# Nanobody design against a Flavobacteriaceae N-acetyltransferase

The target is an N-acetyltransferase from Flavobacteriaceae.

Target sequence: MKVSVEKNLERRRYETEVNGYTAFIEYIKAKNAIYLTHTEVPVQLEGHGVGTAMVKEVLNRLKEEGDKVAPLCPFVAAFIKKNREWVPMVADGYNVG

Starting nanobody, numbered sequentially along the chain: DVQLQESGGGLVQAGGSLRLSCAASGSILSFKLVGWWRQAPGKEREFVARIESSGSRDLADSVKGRFTISIDSAENTLALQMNRLKPEDTAVYYCFAYRGRAYWGQGTQVTVSS

In silico complex, binder last:
């Protein structure tokens, strides 16, 4: 599944809109990393892979921009732990196990 | 529910000092990460300093040697000592804490006049 992700600077989150519902990942720019702090997928979008697709698109975008991530959010951390090709994106001092 | 309240901001001449404090509604030591970010007009909120629950501390390169971050566990506060202030330090300073979610204070204005 593929989703379109927009960066919302005012709300400090990456968003995707699917069928009129918005899923998002909140971020904070830190020293040498982007903290991914919270992920929310509306109940109406659950079971369709929207959350996983959104994380993947956010990580792709950060990779293209040359950024590293600190996956403070358990959803993002679990995604990277399960999908090890993303481990090189994890900032120094952080790990996903 | 976590509430953070900053204090100690104000107007100061370049070269001066200020001490910011942040009071937390829960134990400050219970957070995985606490710190300070700042935001100047027209700019994104930027990292200033943090303390992790491990005891690890870090500061932005632009403030190293001038700012000190600390926890006063007896008062349950996070502090930022700011010395040798420069006009470019002018910003709203936000207390930050992380425990499953990010929590922000309302911000305190620091204005450094030349």
């Amino acid at each position: 599944m593929k989703v379109s992700v927009e960066k919302n600077l005012e709300r400090r989150r990456y968003e995707t809109e699917v069928n009129g519902y918005t899923a998002f990942i909140e971020y904070i720019k830190a020293k040498n990393a982007i903290y991914l702090t919270h992920t929310e997928v509306p109940v109406q979008l659950e079971g369709h892979g929207v959350g996983t697709a959104m994380v993947k698109e956010v990580l792709n975008r950060l990779k293209e921009e040359g950024d590293k991530v600190a996956p403070l959010c358990p959803f993002v951390a679990a995604f990277i732990k399960k999908n090890r090709e993303w481990v090189p994106m994890v900032a120094d001092g952080y790990n996903v196990g | 529910d976590v509430q953070l309240q900053e204090s100690g901001g104000g107007l100061v001449q370049a070269g001066g000092s200020l001490r910011l404090s942040c009071a937390a509604s829960g134990s400050i030591l219970s957070f995985k990460l606490v710190g300070w970010w700042r935001q100047a007009p027209g700019k994104e909120r930027e990292f200033v300093a943090r303390i992790e629950s491990s005891g690890s501390r870090d500061l932005a390169d632009s403030v190293k040697g001038r700012f000190t971050i600390s926890i006063d566990s007896a008062e349950n506060t996070l502090a930022l000592q700011m010395n040798r202030l420069k006009p470019e330090d002018t910003a709203v300073y936000y207390c930050f804490a992380y425990r499953g979610r990010a929590y922000w204070g309302q911000g305190t204005q620091v204005t450094v006049s030349s």

Every structure described here, and every gain, loss or lack of change in binding, is a computational estimate rather than a measurement.

## The CDRs at target Tyr94, Ile28 and Tyr35

The first mutant carries E52M in the binder's CDR2, where Glu52 only grazes target Tyr94. It seems that this replacement is favorable to predicted binding, and the mutant becomes the incumbent, the best design so far and the base for further replacements. Met52 packs against Tyr94, probably because a flexible, nonpolar chain suits an aromatic face better than a carboxylate does. Elsewhere, binder Lys32 settles against target Leu72, while binder Arg101 loses its salt bridge to target Glu26.

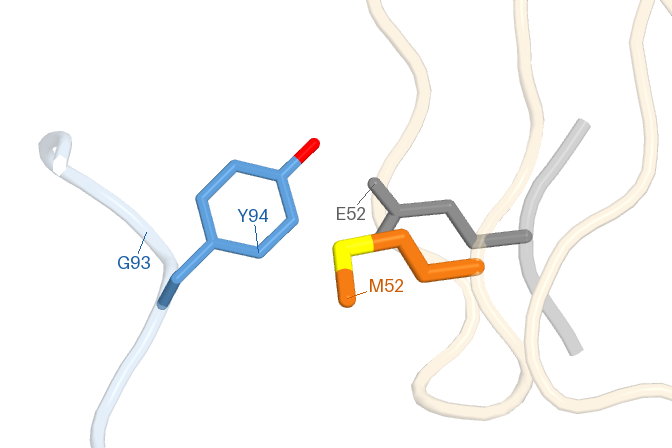
E52M beside target Gly93 and Tyr94, with the old side chain in gray, the new one in orange and target residues in blue. Dashes in these pictures mark polar contacts in a single prediction; the text goes by what most predictions agree on, which may be fewer bonds.

F96Y adds a hydroxyl to the binder's Phe96, a CDR3 residue resting on target Ile28. If it is introduced, the computed verdict is severe impairment. The mutant has no reliable placement on the target, so there are no new contacts to inspect. Plausibly, the hydroxyl lands in a snug, nonpolar spot with no hydrogen-bond partner.

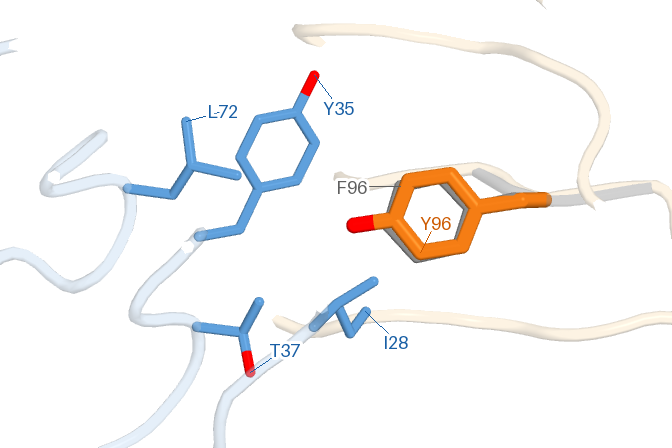
F96Y laid onto the incumbent's pose, with target Ile28, Tyr35, Thr37 and Leu72.

L59V/Y98L/A102I alters both CDR2 and CDR3. Binder Leu59 makes a backbone hydrogen bond to target Lys31, Tyr98 packs on target Thr37 and Leu72 and hydrogen-bonds to their backbone, and Ala102 brushes target Ile28 and Thr37. With these replacements, the binder is predicted to hold the target far less tightly. Its position becomes uncertain. Losing the ring at 98 and crowding 102 are both possible causes, but this mutant cannot separate them.

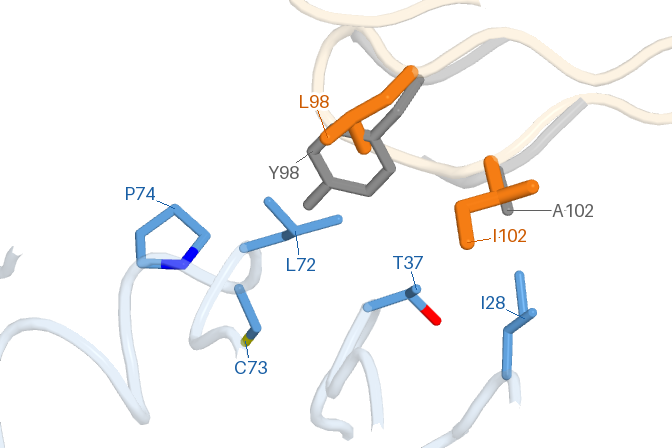
Y98L/A102I laid onto the incumbent's pose, with target Ile28, Thr37, Leu72, Cys73 and Pro74.

L33R replaces the CDR1 leucine that lies against target Tyr35. Placed in the incumbent, it seems highly unfavorable to predicted binding. No convincing complex emerges. Arginine can stack on a tyrosine, but here its length and charge probably fit poorly into a space suited to a compact hydrocarbon.

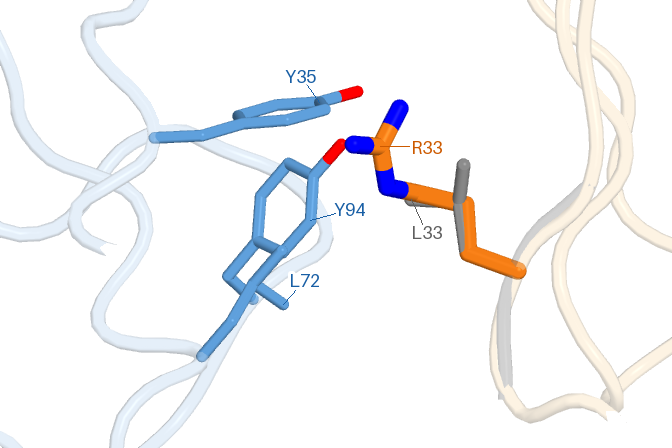
L33R laid onto the incumbent's pose, with target Tyr35, Leu72 and Tyr94.

## Around target Lys31 and His38

In D58W/G100Y/R101T, binder Asp58 gives up a side chain that packs on target Lys31 and forms a salt bridge with it. In CDR3, Gly100 lightly contacts target Thr37, and Arg101 leans on target His38. The computed verdict on the three together is major impairment. The binding geometry is left unresolved. Removing a charge pair and adding two bulky rings could each be costly, as could shortening the arginine.

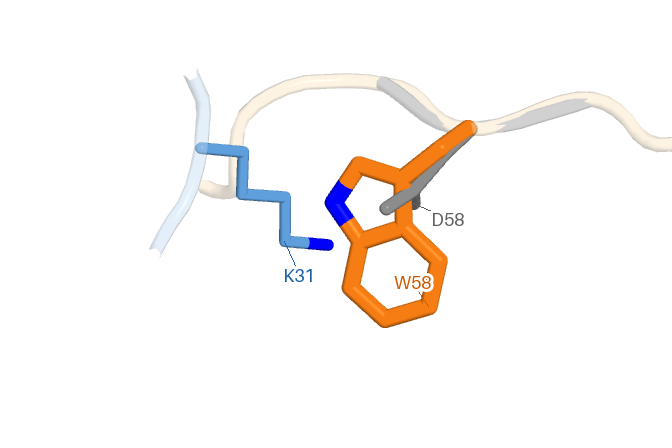
D58W laid onto the incumbent's pose, with target Lys31.

L59D puts an acid at the CDR2 position whose backbone hydrogen-bonds to target Lys31. With it, the binder is expected to bind about as tightly as before, and the incumbent keeps Leu59. Asp59 makes the same hydrogen bond and gains no salt bridge. A main-chain contact needs no particular side chain, which likely explains why so large a chemical change matters so little.

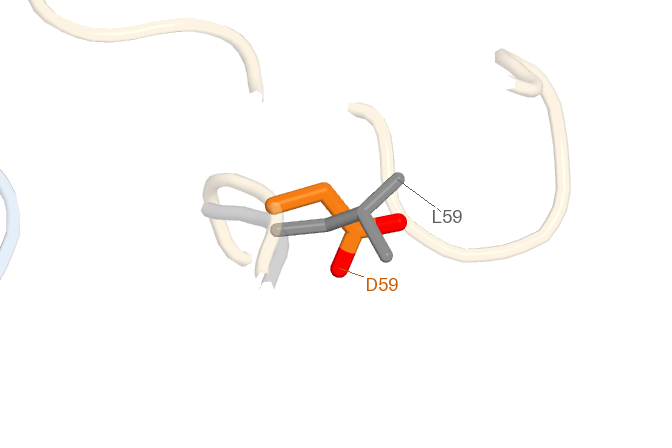
L59D, with no target residue close enough to be drawn.

M52A/F96L/R101E changes the binder residues that pack on target Tyr94, Ile28 and His38, respectively. The combination seems strongly unfavorable to predicted binding. The modelled arrangement is too uncertain to yield contacts. Two hydrophobic side chains shrink, and a negative charge arrives near target Glu26, so several explanations compete.

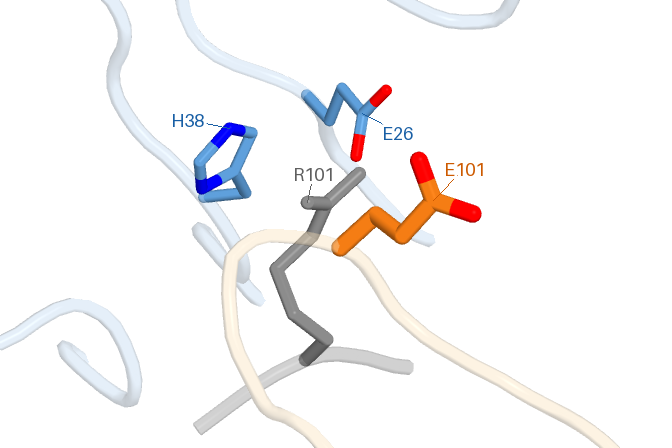
R101E with target Glu26 and His38.

M52I/L59Y/R101L again involves binder Met52 on target Tyr94 and Arg101 on target His38, along with Leu59, whose backbone meets target Lys31. If these are introduced, the forecast is a steep loss of binding. The nanobody finds no dependable seat. Branched isoleucine may lack methionine's reach, and leucine may substitute poorly for arginine, but no replacement here is tested alone.

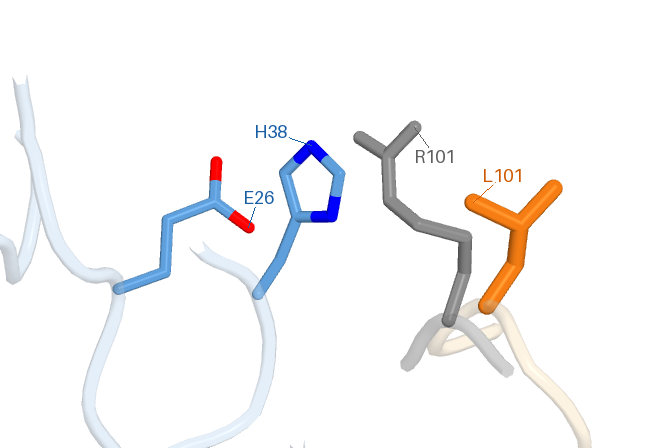
R101L laid onto the incumbent's pose, with target Glu26 and His38.

## CDR1 and CDR3 at target Tyr35, Thr37 and Leu72

K32Q/L33I/Y98F changes binder Lys32, which lies on target Leu72, and Leu33, which lies on target Tyr35. It also removes the hydroxyl from Tyr98, which packs on target Thr37 and Leu72 and hydrogen-bonds to their backbone. With this set, the binder is predicted to bind more tightly, and the mutant becomes the incumbent, with Met52 retained.

Gln32 has only a glancing contact with Leu72, but Ile33 now spans both Tyr35 and Leu72. Phe98 keeps the ring's packing without the hydrogen bonds, and binder Phe96 adds a contact with Tyr35. Better nonpolar packing may outweigh the lost polar contacts, although the credit belongs to the three replacements jointly.

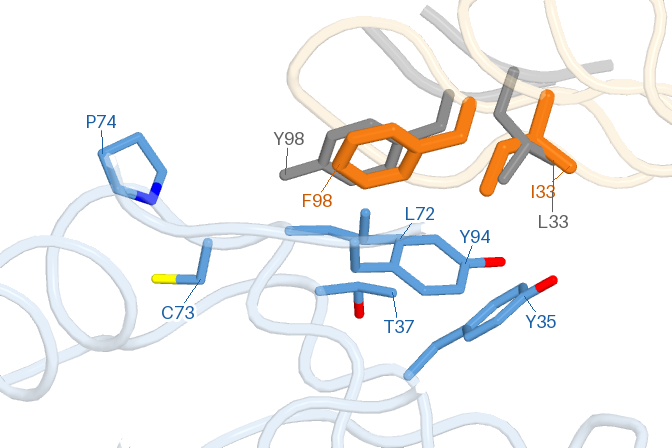
L33I/Y98F with target Tyr35, Thr37, Leu72, Cys73, Pro74 and Tyr94.

I33Y puts an aromatic ring in place of the binder's new isoleucine, which packs on target Tyr35 and Leu72. It seems very unfavorable to predicted binding. The complex no longer takes a well-defined form. Tyrosine, like arginine, is larger and more polar than leucine or isoleucine, which suggests a small hydrophobic site with little room to spare.

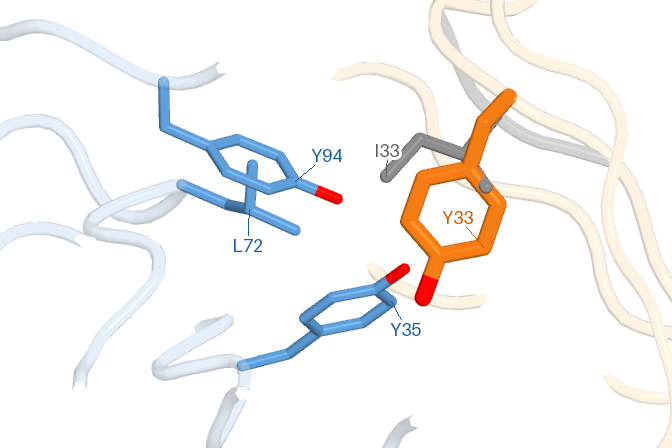
I33Y laid onto the incumbent's pose, with target Tyr35, Leu72 and Tyr94.

F98S removes the CDR3 ring that covers target Thr37 and Leu72. The computed verdict for binding is heavy impairment. No trustworthy docking remains. Serine is presumably too small to fill the space or shield Leu72 from water, so this single replacement points to the ring as a major contributor.

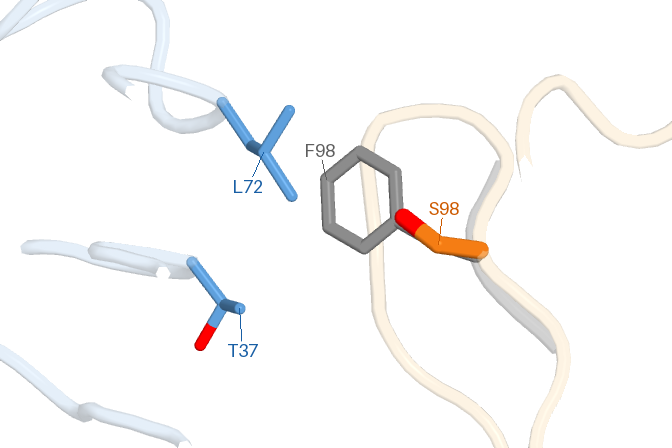
F98S laid onto the incumbent's pose, with target Thr37 and Leu72.

I33Q/F98W/R101P changes binder Ile33 on target Tyr35 and Leu72, Phe98 on target Thr37 and Leu72, and Arg101 on target His38. With these replacements, the modelled binder attaches much less tightly. It also sits differently on the target. Gln33 hydrogen-bonds to the backbone of target Gly93 and packs on Tyr94. Trp98 lies against target Pro71, Leu72 and Tyr94 and hydrogen-bonds to the backbone of Asn95, while Pro101 has no lasting contact. These new interactions evidently do not compensate for leaving the original arrangement.

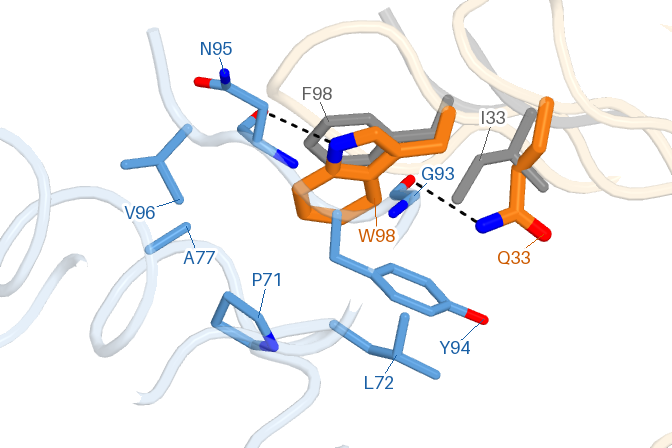
I33Q/F98W with the old binder laid onto the new pose, showing target Pro71, Leu72, Ala77, Gly93, Tyr94, Asn95 and Val96.

F98Q offers a medium-sized polar side chain in place of the binder's ring on target Thr37 and Leu72. In the incumbent, it seems deeply unfavorable to predicted binding. The mutant's orientation cannot be pinned down. Glutamine could in principle make hydrogen bonds as Tyr98 did, but it lacks the broad, flat surface that tyrosine and phenylalanine share, and that surface is probably what the site needs.

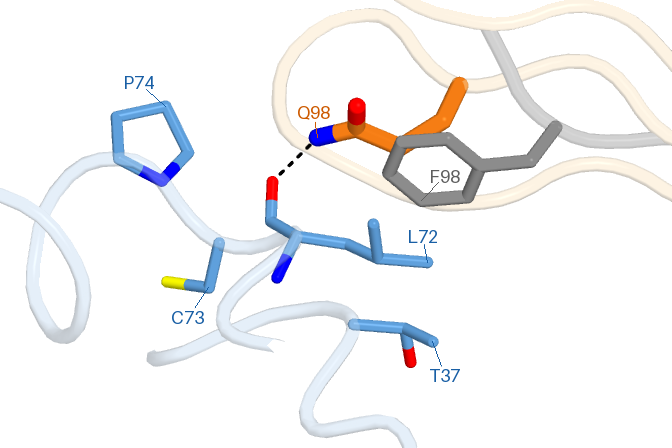
F98Q with target Thr37, Leu72, Cys73 and Pro74.

## CDR3 along target Ile28, Thr37 and His38

L59V/G100P/R101G alters binder Leu59, with its backbone bond to target Lys31, Gly100, which skims target Thr37, and Arg101, which rests on target His38. If all three are introduced, the computed verdict is a sharp decline in binding. No credible binding mode is found. Proline restricts the backbone where glycine left it free, and the next residue loses its side chain, so a reshaped CDR3 is one possible cause.

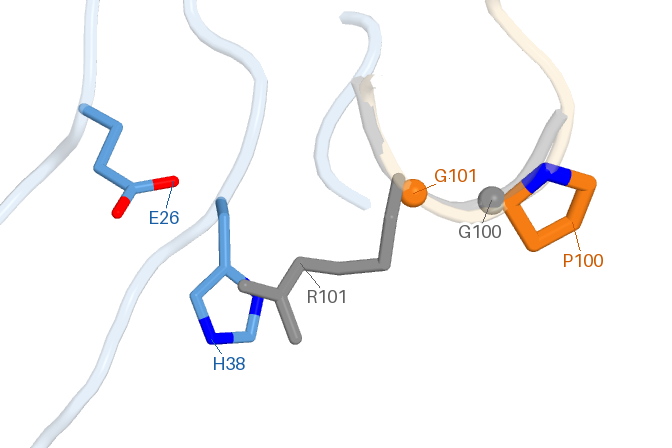
G100P/R101G laid onto the incumbent's pose, with target Glu26 and His38.

F96S/F98V/R101K replaces binder Phe96 on target Ile28 and Tyr35, Phe98 on target Thr37 and Leu72, and Arg101 on target His38. With this trio, the binder is expected to bind far more weakly. Its placement is again in doubt. Losing both central rings could well be enough, so the mutant says little about whether lysine can stand in for arginine.

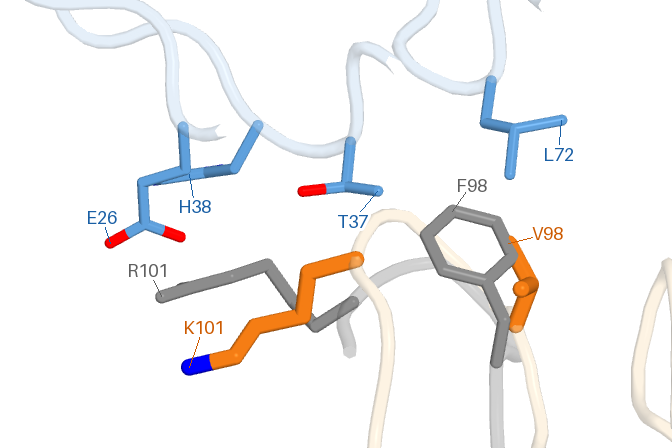
F98V/R101K with target Glu26, Thr37, His38 and Leu72.

F96H swaps the binder's ring against target Ile28 and Tyr35 for a smaller one containing nitrogen. It seems markedly unfavorable to predicted binding, with a large loss. The prediction settles on no clear interface. Histidine and tyrosine each fare badly here as single replacements, which suggests that the site needs a wholly nonpolar ring and that aromaticity alone is insufficient.

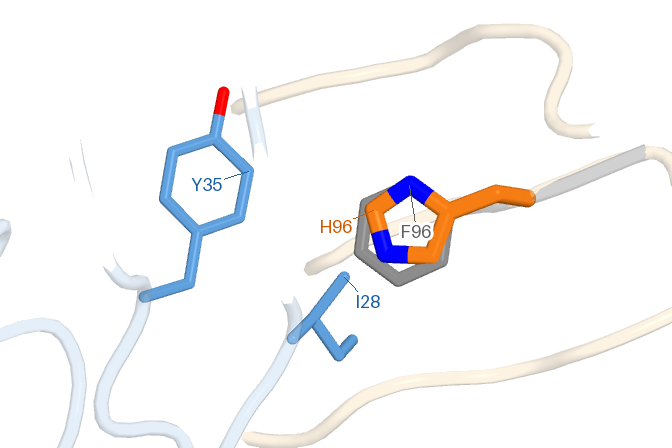
F96H laid onto the incumbent's pose, with target Ile28 and Tyr35.

A102V adds two methyl groups to the binder's Ala102, which in this incumbent packs on target Thr37. The computed verdict is severe impairment. The resulting complex is too doubtful to interpret. A branched side chain may crowd the target or disturb CDR3 itself, a reading consistent with the earlier mutant containing Ile102.

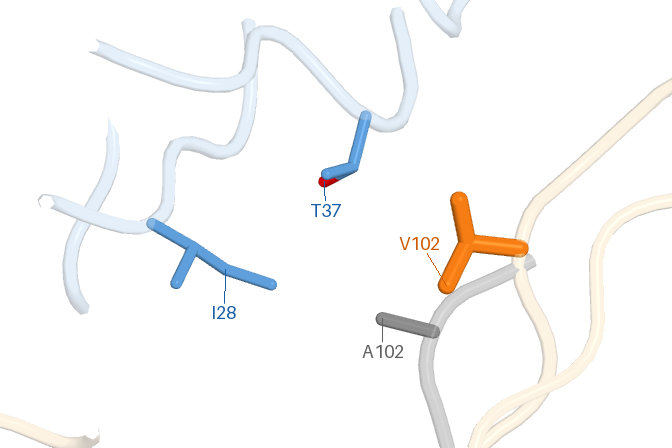
A102V with target Ile28 and Thr37.

## CDR2 near target Tyr35 and Lys31

R50K/D58S/F98W changes binder Arg50, now in only faint contact with target Tyr35 and Tyr94, and Asp58, which packs and pairs with target Lys31. It also enlarges Phe98 on target Thr37 and Leu72. With these replacements, the binder is predicted to bind much less tightly. It adopts no reliable position. Both mutants containing Trp98 fare poorly, so the indole may be too large, but each carries other replacements that could be responsible.

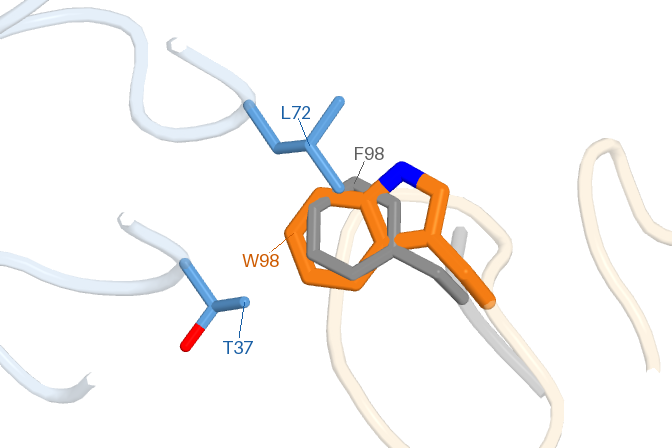
F98W with target Thr37 and Leu72.

D58E lengthens the binder's acid that packs on target Lys31 and forms a salt bridge with it. It seems essentially inconsequential for predicted binding, and Asp58 stays. Glu58 still packs on Lys31 but trades the salt bridge for a hydrogen bond to target Asn32. The exchange may be roughly even, which implies that this particular salt bridge is replaceable.

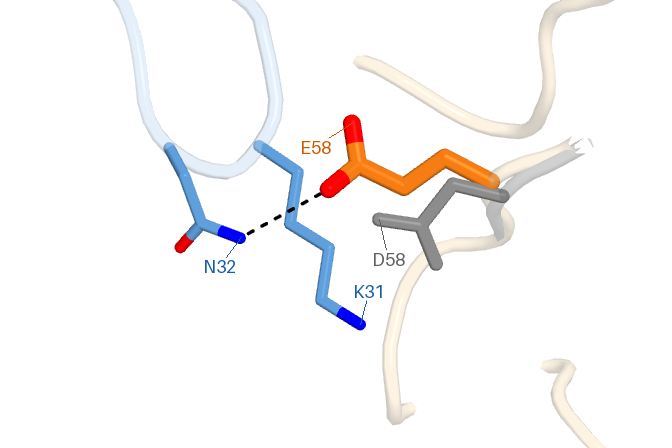
D58E with target Lys31 and Asn32.

## The complete interface

The best design overall carries K32Q/L33I/E52M/Y98F. It is predicted to bind far better than the starting nanobody, and its modelled interface is well defined.

Final sequence: DVQLQESGGGLVQAGGSLRLSCAASGSILSFQIVGWWRQAPGKEREFVARIMSSGSRDLADSVKGRFTISIDSAENTLALQMNRLKPEDTAVYYCFAFRGRAYWGQGTQVTVSS

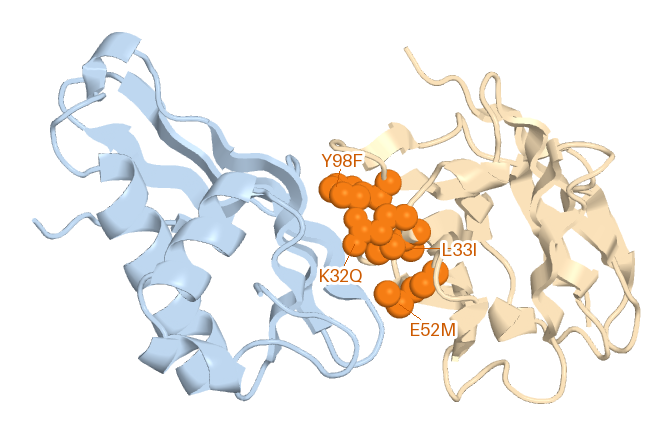
The whole final complex, with the target in pale blue, the binder in pale orange and the side chains that differ from the start as orange spheres.

The predictions favor closely fitted, nonpolar packing across target Ile28, Tyr35, Thr37 and Leu72. On the binder, that means phenylalanine at 96, phenylalanine or the original tyrosine at 98, a compact aliphatic residue such as isoleucine at 33, and alanine at 102. Beside this patch, methionine at 52 is preferred to glutamate against target Tyr94.

The framework contributes too, although none of its residues is varied. Binder Trp37 packs on target Ile28, Ala30 and Tyr35 and hydrogen-bonds to the backbone of Lys29. Binder Phe47 covers target Ala30 and Lys31, Trp104 rests on Ile28, and Asp61 pairs with Lys31. Two like-charge approaches remain unexplored: binder Arg45 near target Arg12, and binder Lys64 near target Lys31.

The edge at target Lys31 looks more forgiving, accepting either acid at binder position 58 and leucine or aspartate at 59. Keeping binder Arg101 on target His38 is prudent, since every mutant that replaces it is predicted to bind much worse, though it is never replaced alone. Above all, the predictions favor avoiding polar rings at 96, small or flexible polar side chains at 98, charged or bulky residues at 33, and added branching at 102.